Side-chain changes in a minibinder against a Bacteroidales HU domain-containing protein

The target is an HU domain-containing protein from Bacteroidales.

Target sequence: MKYKVVRRKNPQTPQAQGKYYANAVNAGKFTVKDFANEIAGRSSLTRGDIENVLNNFLDELPTFLKLGLSVKLGEFGTVRLSLSSKGANTAAEFKSDFIKGVKVIFTPSVDLKEGLKDITFEEAK

Starting binder sequence: SKREELREAFKQARKQMPRISKRLKALLKAMEDDDDDDDDSSGLSKEERERMLKTLATEFGTTFGQVLTAAFSALQ

Co-folded model of the target and the binder:
């Protein structure tokens, strides 16, 4: 994996010089179409059939998440929603319009985390 | 064989996804049309509705997970 070195200041000590950290360099994007091309070359399935199946899953996923359901994707991990809201002093004072946003949370499985152990790093120049 | 596993996973997904979507839509419509929303309304309790939703989410995630597993195995 390629990285670049960037300078960051500590917001709690803005007078300090800051420190240098690694940022990932995005090597590109691997799309549903790219997956369909690779899988079609390894099977009797057509690229269009593979794309349709994958897109149907992606199109339906939000419906399950909006219901507050967690979706377990086999050995890859679990997808769920998380909320952010303003605070109320008591539970009785909390209102639904205090909710400020929704985030999608992916929790990797142990198997996925194990697959990332042997990663190597290279500075981009 | 990885090729045969991949074909079977996609075949099952093609069959199961329309069924899951249809059952989900029917369940959501039944929940929306029950304006009385009392526990004596016909056929389905609140606990049964929640159980059915969880079952659908599990079937959806399992079906998709099997497709992803077979696809990644074929790409290695």
């Amino acid at each position: 994996m390629k990285y670049k070195v960037v300078r960051r200041k500590n917001p709690q000590t803005p007078q300090a010089q800051g420190k240098y950290y690694a940022n990932a360099v995005n090597a590109g994007k691997f799309t549903v179409k790219d997956f369909a091309n690779e899988i079609a070359g390894r099977s009797s399935l057509t690229r269009g059939d593979i794309e349709n199946v994958l897109n149907n899953f992606l199109d339906e996923l939000p419906t399950f998440l909006k219901l507050g359901l967690s979706v377990k994707l086999g050995e890859f991990g679990t997808v769920r929603l998380s909320l952010s809201s303003k605070g109320a002093n008591t539970a009785a004072e909390f209102k639904s319009d205090f909710i400020k946003g929704v985030k999608v949370i992916f929790t990797p499985s142990v198997d996925l985390k194990e697959g990332l152990k042997d990663i190597t790093f290279e500075e981009a120049k | 064989s990885k090729r045969e596993e991949l074909r079977e996973a996609f075949k099952q997904a093609r069959k199961q996804m329309p069924r899951i979507s249809k059952r989900l839509k029917a369940l959501l419509k039944a929940m929306e049309d029950d304006d009385d929303d009392d526990d004596d309304s016909s056929g389905l309790s609140k606990e049964e509705r929640e159980r059915m939703l969880k079952t659908l989410a599990t079937e959806f995630g399992t079906t998709f997970g099997q497709v992803l597993t077979a696809a990644f195995s074929a790409l290695q």

All structures here are generated by a model, and every effect on binding is predicted from them rather than measured.

Trial 1. F10L/G61L is predicted to bind far worse than the parent, meaning the best design so far, here the starting one. In the parent, Phe10 of helix 1 lies against the target's Leu45, Ile50 and Val53, while Gly61 of helix 2 skims the stretch from Val71 to Gly74. The variant cannot be placed reliably. Leucine may underfill the first site or crowd the second.

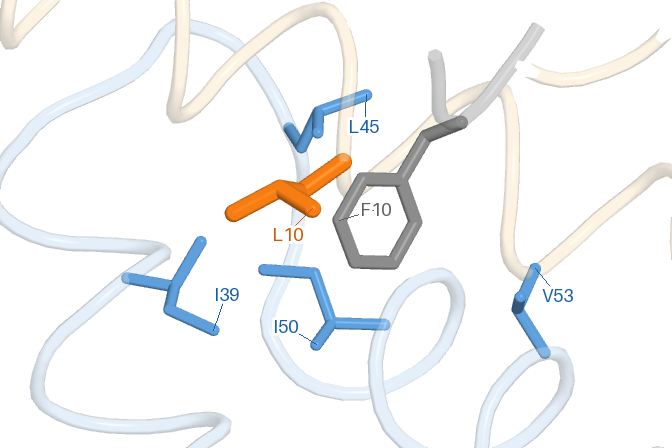
F10L overlaid on the parent's pose near target Ile39, Leu45, Ile50 and Val53, with the old side chain gray, the new one orange and target residues blue. Only one of the repeated predictions is pictured each time, with dashes for its possible hydrogen bonds; the text goes by what most predictions agree on, which may be fewer bonds.

Trial 2. The calculation strongly disfavors A13E/G65N. The parent's Ala13 rests on target Val53, and its Gly65 passes close to target Leu73, Gly74 and Phe76. With no dependable model of the new complex, the cause is uncertain, but both changes bring larger, polar groups to mostly nonpolar surfaces.

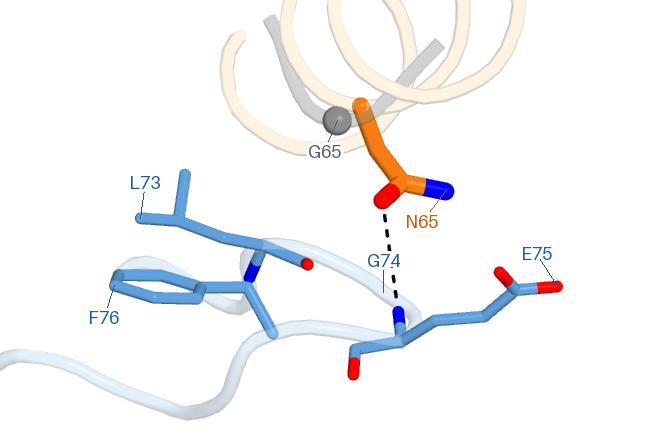
G65N with target Leu73, Gly74, Glu75 and Phe76.

Trial 3. A13F/F60A comes out behind in the prediction. The binder's Phe13 keeps target Val53 and also reaches Asn56 and Phe57. In helix 2, however, Phe60 spans the target's Phe57, Glu60, Leu61, Phe64 and Val71, of which alanine retains only Phe64. The ring added in one place apparently does not make up for the ring removed from the other.

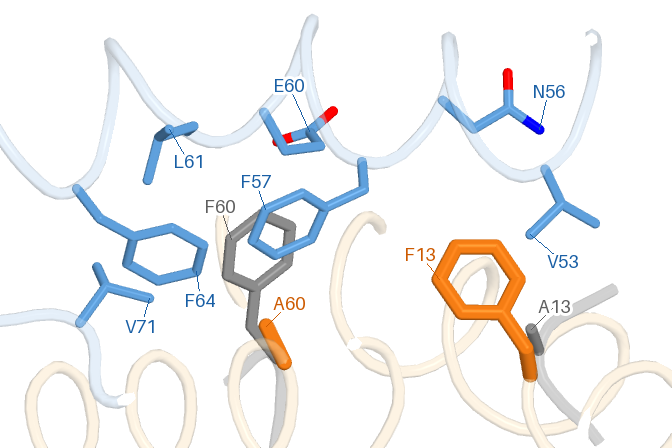
F60A and A13F with target Val53, Asn56, Phe57, Glu60, Leu61, Phe64 and Val71.

Trial 4. K54Y leaves predicted affinity about the same. The binder's Lys54 only grazes target Leu69, whereas tyrosine settles against it. This extra nonpolar contact seems to add little, and the parent is retained.

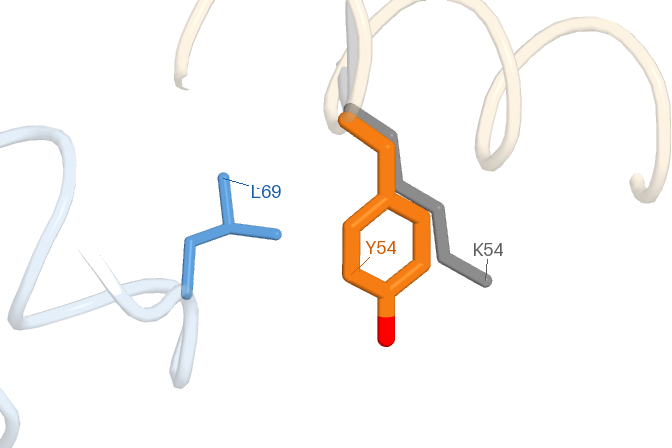
K54Y beside target Leu69.

Trial 5. With G65I/Q76W, predicted affinity is much lower. The parent's Gly65 and terminal Gln76 make only glancing contacts, the former around target Gly74 and the latter with Arg42. No trustworthy binding arrangement emerges. Branched isoleucine may not fit where glycine does, though the bulky tryptophan could also be responsible.

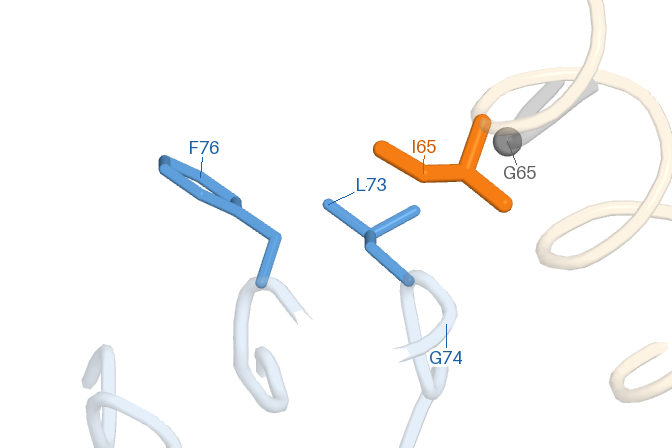
G65I with target Leu73, Gly74 and Phe76.

Trial 6. F60L is predicted to diminish binding. The binder's Leu60 still meets target Phe57 and Phe64 but gives up Glu60, Leu61 and Val71. Since this change stands alone, it suggests that being hydrophobic is not enough here: the site appears to need the reach and flat face of the ring.

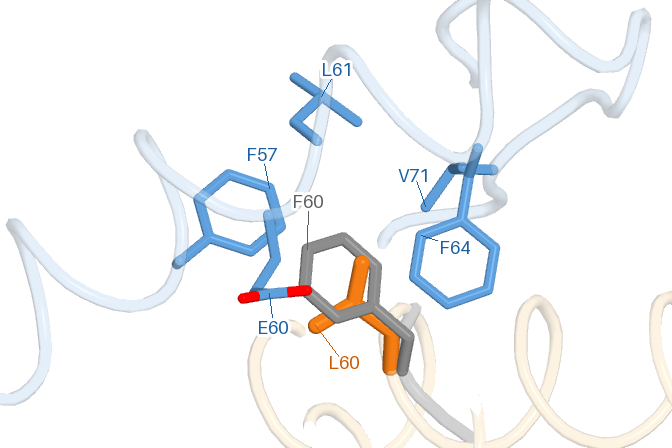
F60L among target Phe57, Glu60, Leu61, Phe64 and Val71.

Trial 7. A13L/L24P falls far behind the parent in the prediction. Both positions lie in helix 1, with Ala13 facing target Val53 and Leu24 facing Thr63 and Phe64. The model finds no convincing placement for the variant. Proline, which lacks the backbone NH that a helix relies on, is a plausible cause, but the added bulk at position 13 may contribute.

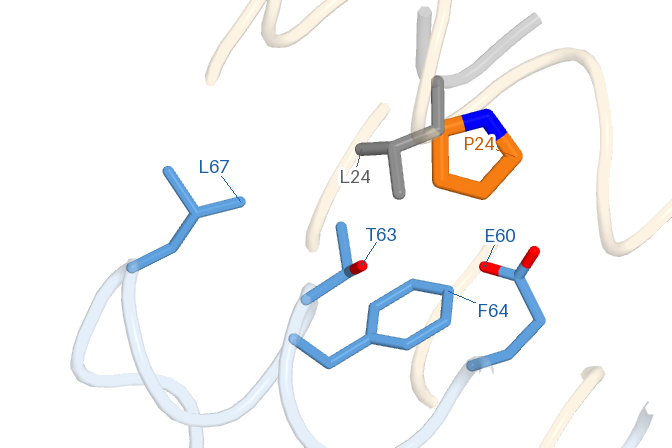
L24P near target Glu60, Thr63, Phe64 and Leu67.

Trial 8. The calculation disfavors L24F. The binder's Phe24 keeps target Thr63 and Phe64 and adds Leu67, yet the binder's Ile20 and Leu56 both lose touch with Phe64. The larger side chain probably disturbs the fit of its neighbors around that target ring.

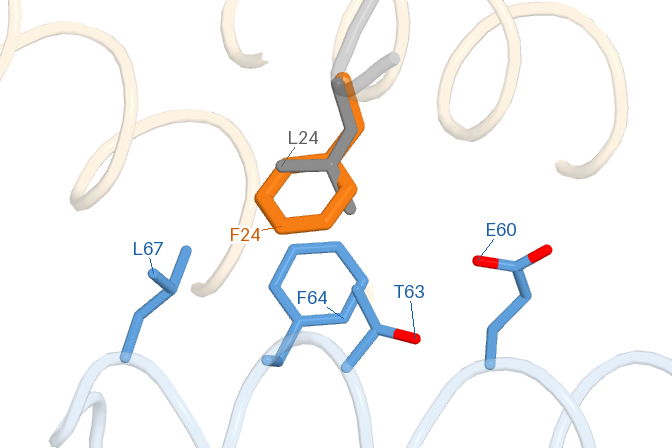
L24F near target Glu60, Thr63, Phe64 and Leu67.

Trial 9. L75I makes no appreciable difference to predicted binding. Near the end of helix 2, Leu75 lies against target Phe35, Glu38 and Arg42. Isoleucine keeps the first two and meets Arg42 through a backbone hydrogen bond instead. Either aliphatic shape seems acceptable, and leucine stays.

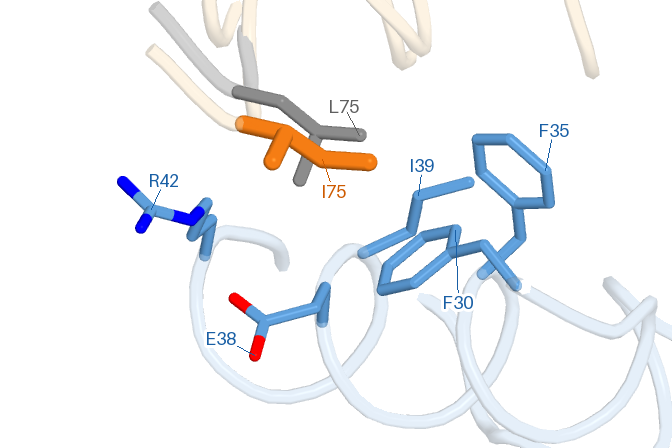
L75I with target Phe30, Phe35, Glu38, Ile39 and Arg42.

Trial 10. T62E is predicted to bind better and becomes the parent. The binder's Thr62 brushes target Lys72, and glutamate brushes both Lys72 and Gly74. These light contacts do not explain the gain. A negative charge near the lysine may help, although no salt bridge is modelled.

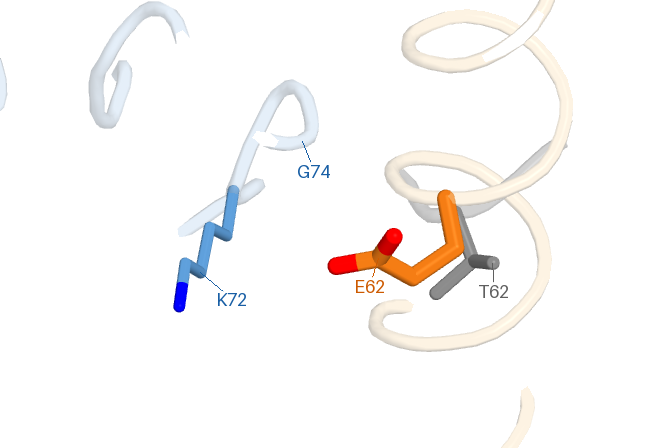
T62E beside target Lys72 and Gly74.

Trial 11. F64Y/T69M is favored by the calculation, and both changes are carried forward. The binder's Phe64 contacts target Leu54 and Phe57; tyrosine keeps Phe57, trades Leu54 for Val53 and hydrogen-bonds to Asn56. Further along helix 2, Thr69 hardly reaches target Phe76, whereas the longer methionine lies against both Glu75 and Phe76. The new hydroxyl and the added reach are each plausible benefits, but neither is tested alone.

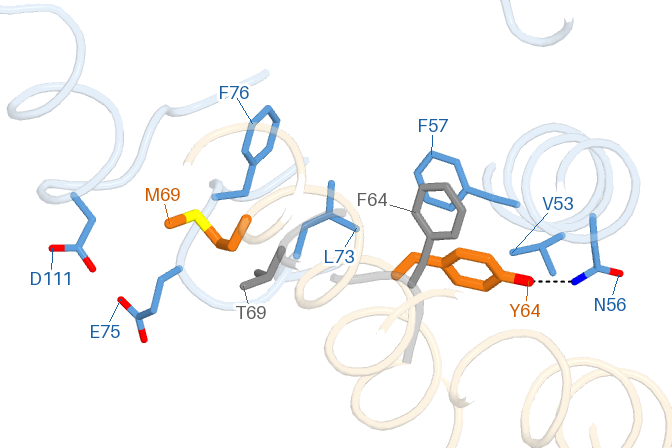
F64Y and T69M with target Val53, Asn56, Phe57, Leu73, Glu75, Phe76 and Asp111.

Trial 12. K11N comes out level with the parent in the prediction and is not kept. The binder's Lys11 leans on target Leu45, which the shorter asparagine scarcely reaches. That contact therefore appears dispensable.

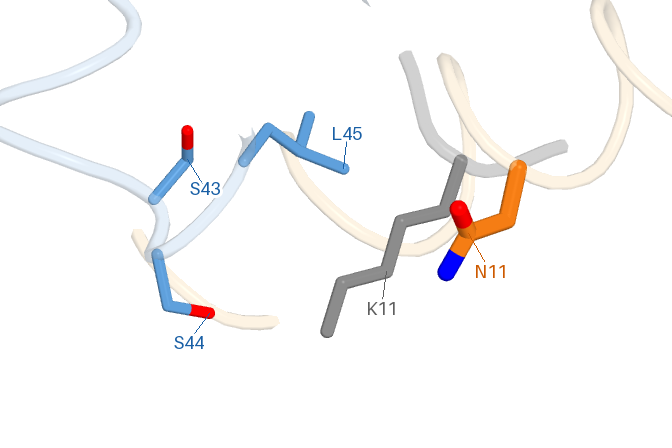
K11N near target Ser43, Ser44 and Leu45.

Trial 13. R7E/S73R is predicted to boost binding, and the pair enters the parent. In helix 1, Arg7 contacts target Ile39 and hydrogen-bonds to its backbone. Glutamate turns instead to the nearby target loop, touching Ser43 and Leu45 and hydrogen-bonding to both the backbone and side chain of Ser44. In helix 2, Ser73 has no lasting target contact, while arginine just reaches Asp111. A carboxylate suits the loop's hydrogen-bond donors, and arginine complements the aspartate's charge, so either or both could account for the gain.

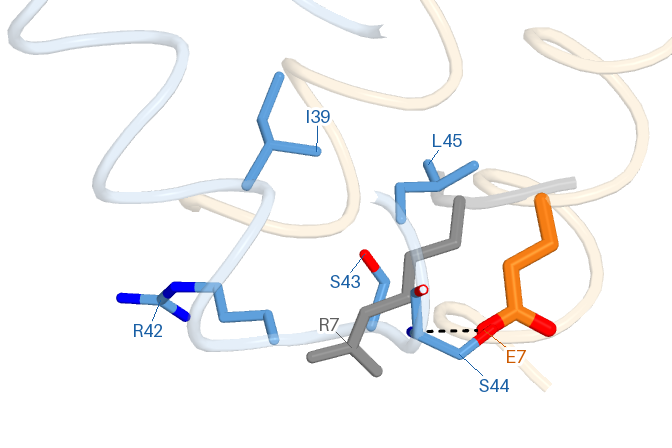
R7E with target Ile39, Arg42, Ser43, Ser44 and Leu45.

Trial 14. Predicted affinity is essentially unchanged by K29R/E47A. Neither binder position, one in each helix, engages the target consistently before or after the change. The binder's Met17 and Val67 lose contact with target Val53, with no evident cost. The parent stands.

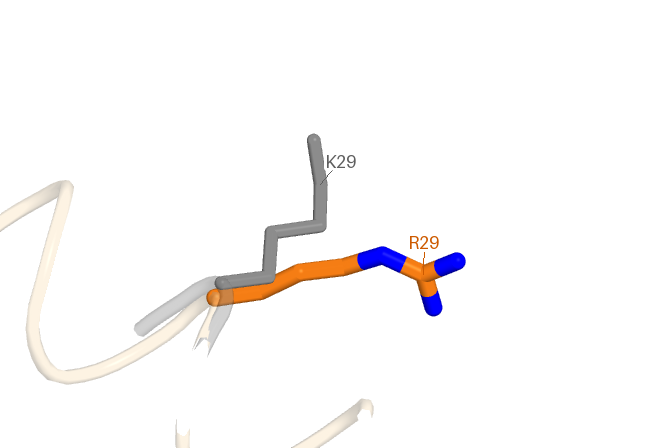
K29R, with no target residue close enough to be drawn.

Trial 15. G65L/A74L is heavily disfavored by the calculation. The binder's Leu65 presses against target Leu73 and Gly74, which glycine only skims. Its Leu74 keeps alanine's backbone hydrogen bond to target Arg42 and adds nonpolar contact there. Meanwhile, in helix 1, Phe10, Ala13 and Arg14 lose close contacts with target Ile39, Val53 and Asp49, respectively. The added bulk may lever the binder out of position. Every replacement of Gly65 fares very poorly in the predictions, though always alongside another change.

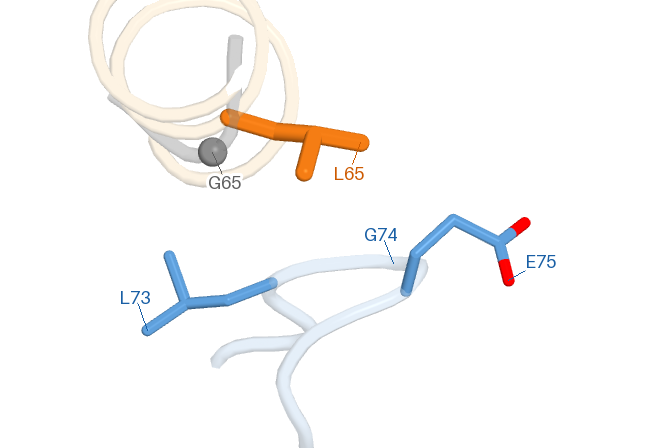
G65L against target Leu73, Gly74 and Glu75.

Trial 16. G61A/F72V is predicted to bind worse. In the current parent, Gly61 forms a backbone-to-backbone hydrogen bond with target Gly74; alanine contacts Val71 in its place. The parent's Phe72 lies against the target helix bearing Leu112, Gly115 and Leu116, whereas valine only grazes Phe76. Losing the close backbone approach, the aromatic contact or both could explain the decline.

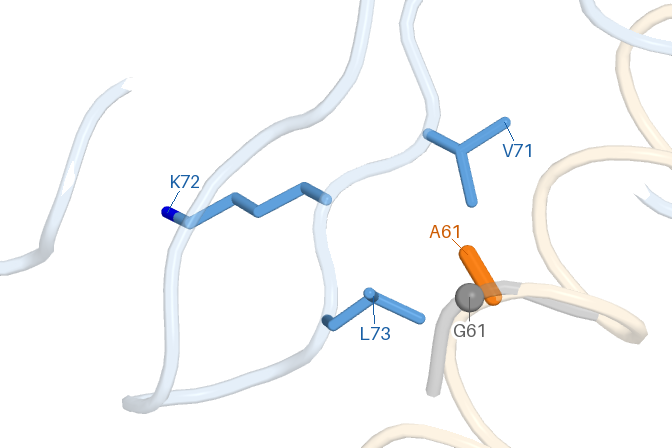
G61A beside target Val71, Lys72 and Leu73.

Trial 17. The calculation is largely indifferent to Q66N. Neither glutamine nor the shorter asparagine makes sustained target contact from this helix 2 position, which fits the neutral result. The parent is kept.

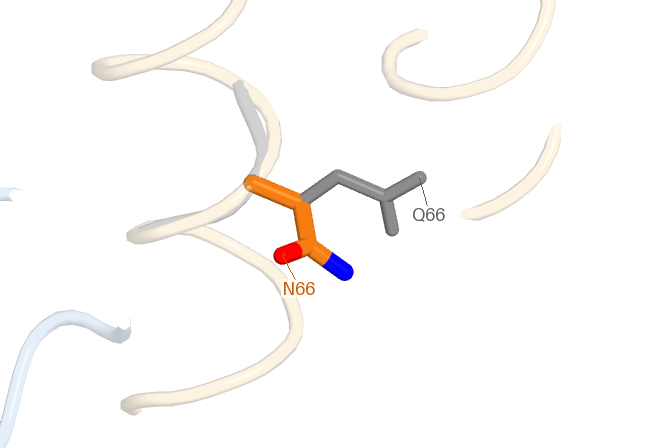
Q66N, with no target residue near enough to be shown.

The best design overall is that of trial 13, carrying R7E/T62E/F64Y/T69M/S73R. It is predicted to bind far better than the starting design, and its interface is modelled with confidence.

Final binder sequence: SKREELEEAFKQARKQMPRISKRLKALLKAMEDDDDDDDDSSGLSKEERERMLKTLATEFGETYGQVLMAAFRALQ

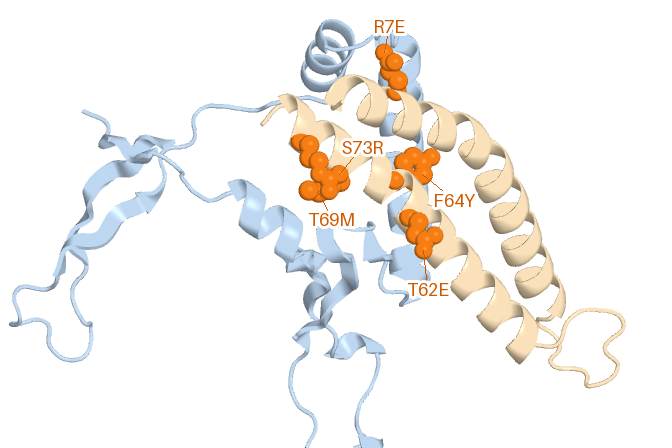
The final complex, with the target pale blue, the binder pale orange and side chains that differ from the start as orange spheres.

Against this target, the predictions favor a closely fitted hydrophobic core. The clearest case is the binder's Phe60, whose ring spans target Phe57, Leu61, Phe64 and Val71. Leucine is preferred to phenylalanine at binder position 24, and position 75 accepts leucine or isoleucine. Paired changes also support keeping Phe10 against target Leu45, Ile50 and Val53, and Phe72 against Leu112 and Leu116.

Around this core, the calculation favors glutamate at binder position 62, near target Lys72. It also favors two pairs: Tyr64 with Met69, reaching target Asn56 and Phe76, and Glu7 with Arg73, facing target Ser44 and Asp111. The changes tried at binder positions 11, 29, 47, 54 and 66 matter little.

The predictions argue against shrinking the binder's aromatic anchors and against proline within helix 1. They also suggest keeping Ala13 small and retaining Gly61 and Gly65, where helix 2 runs close to the target around Gly74, although the evidence for these positions comes only from paired changes.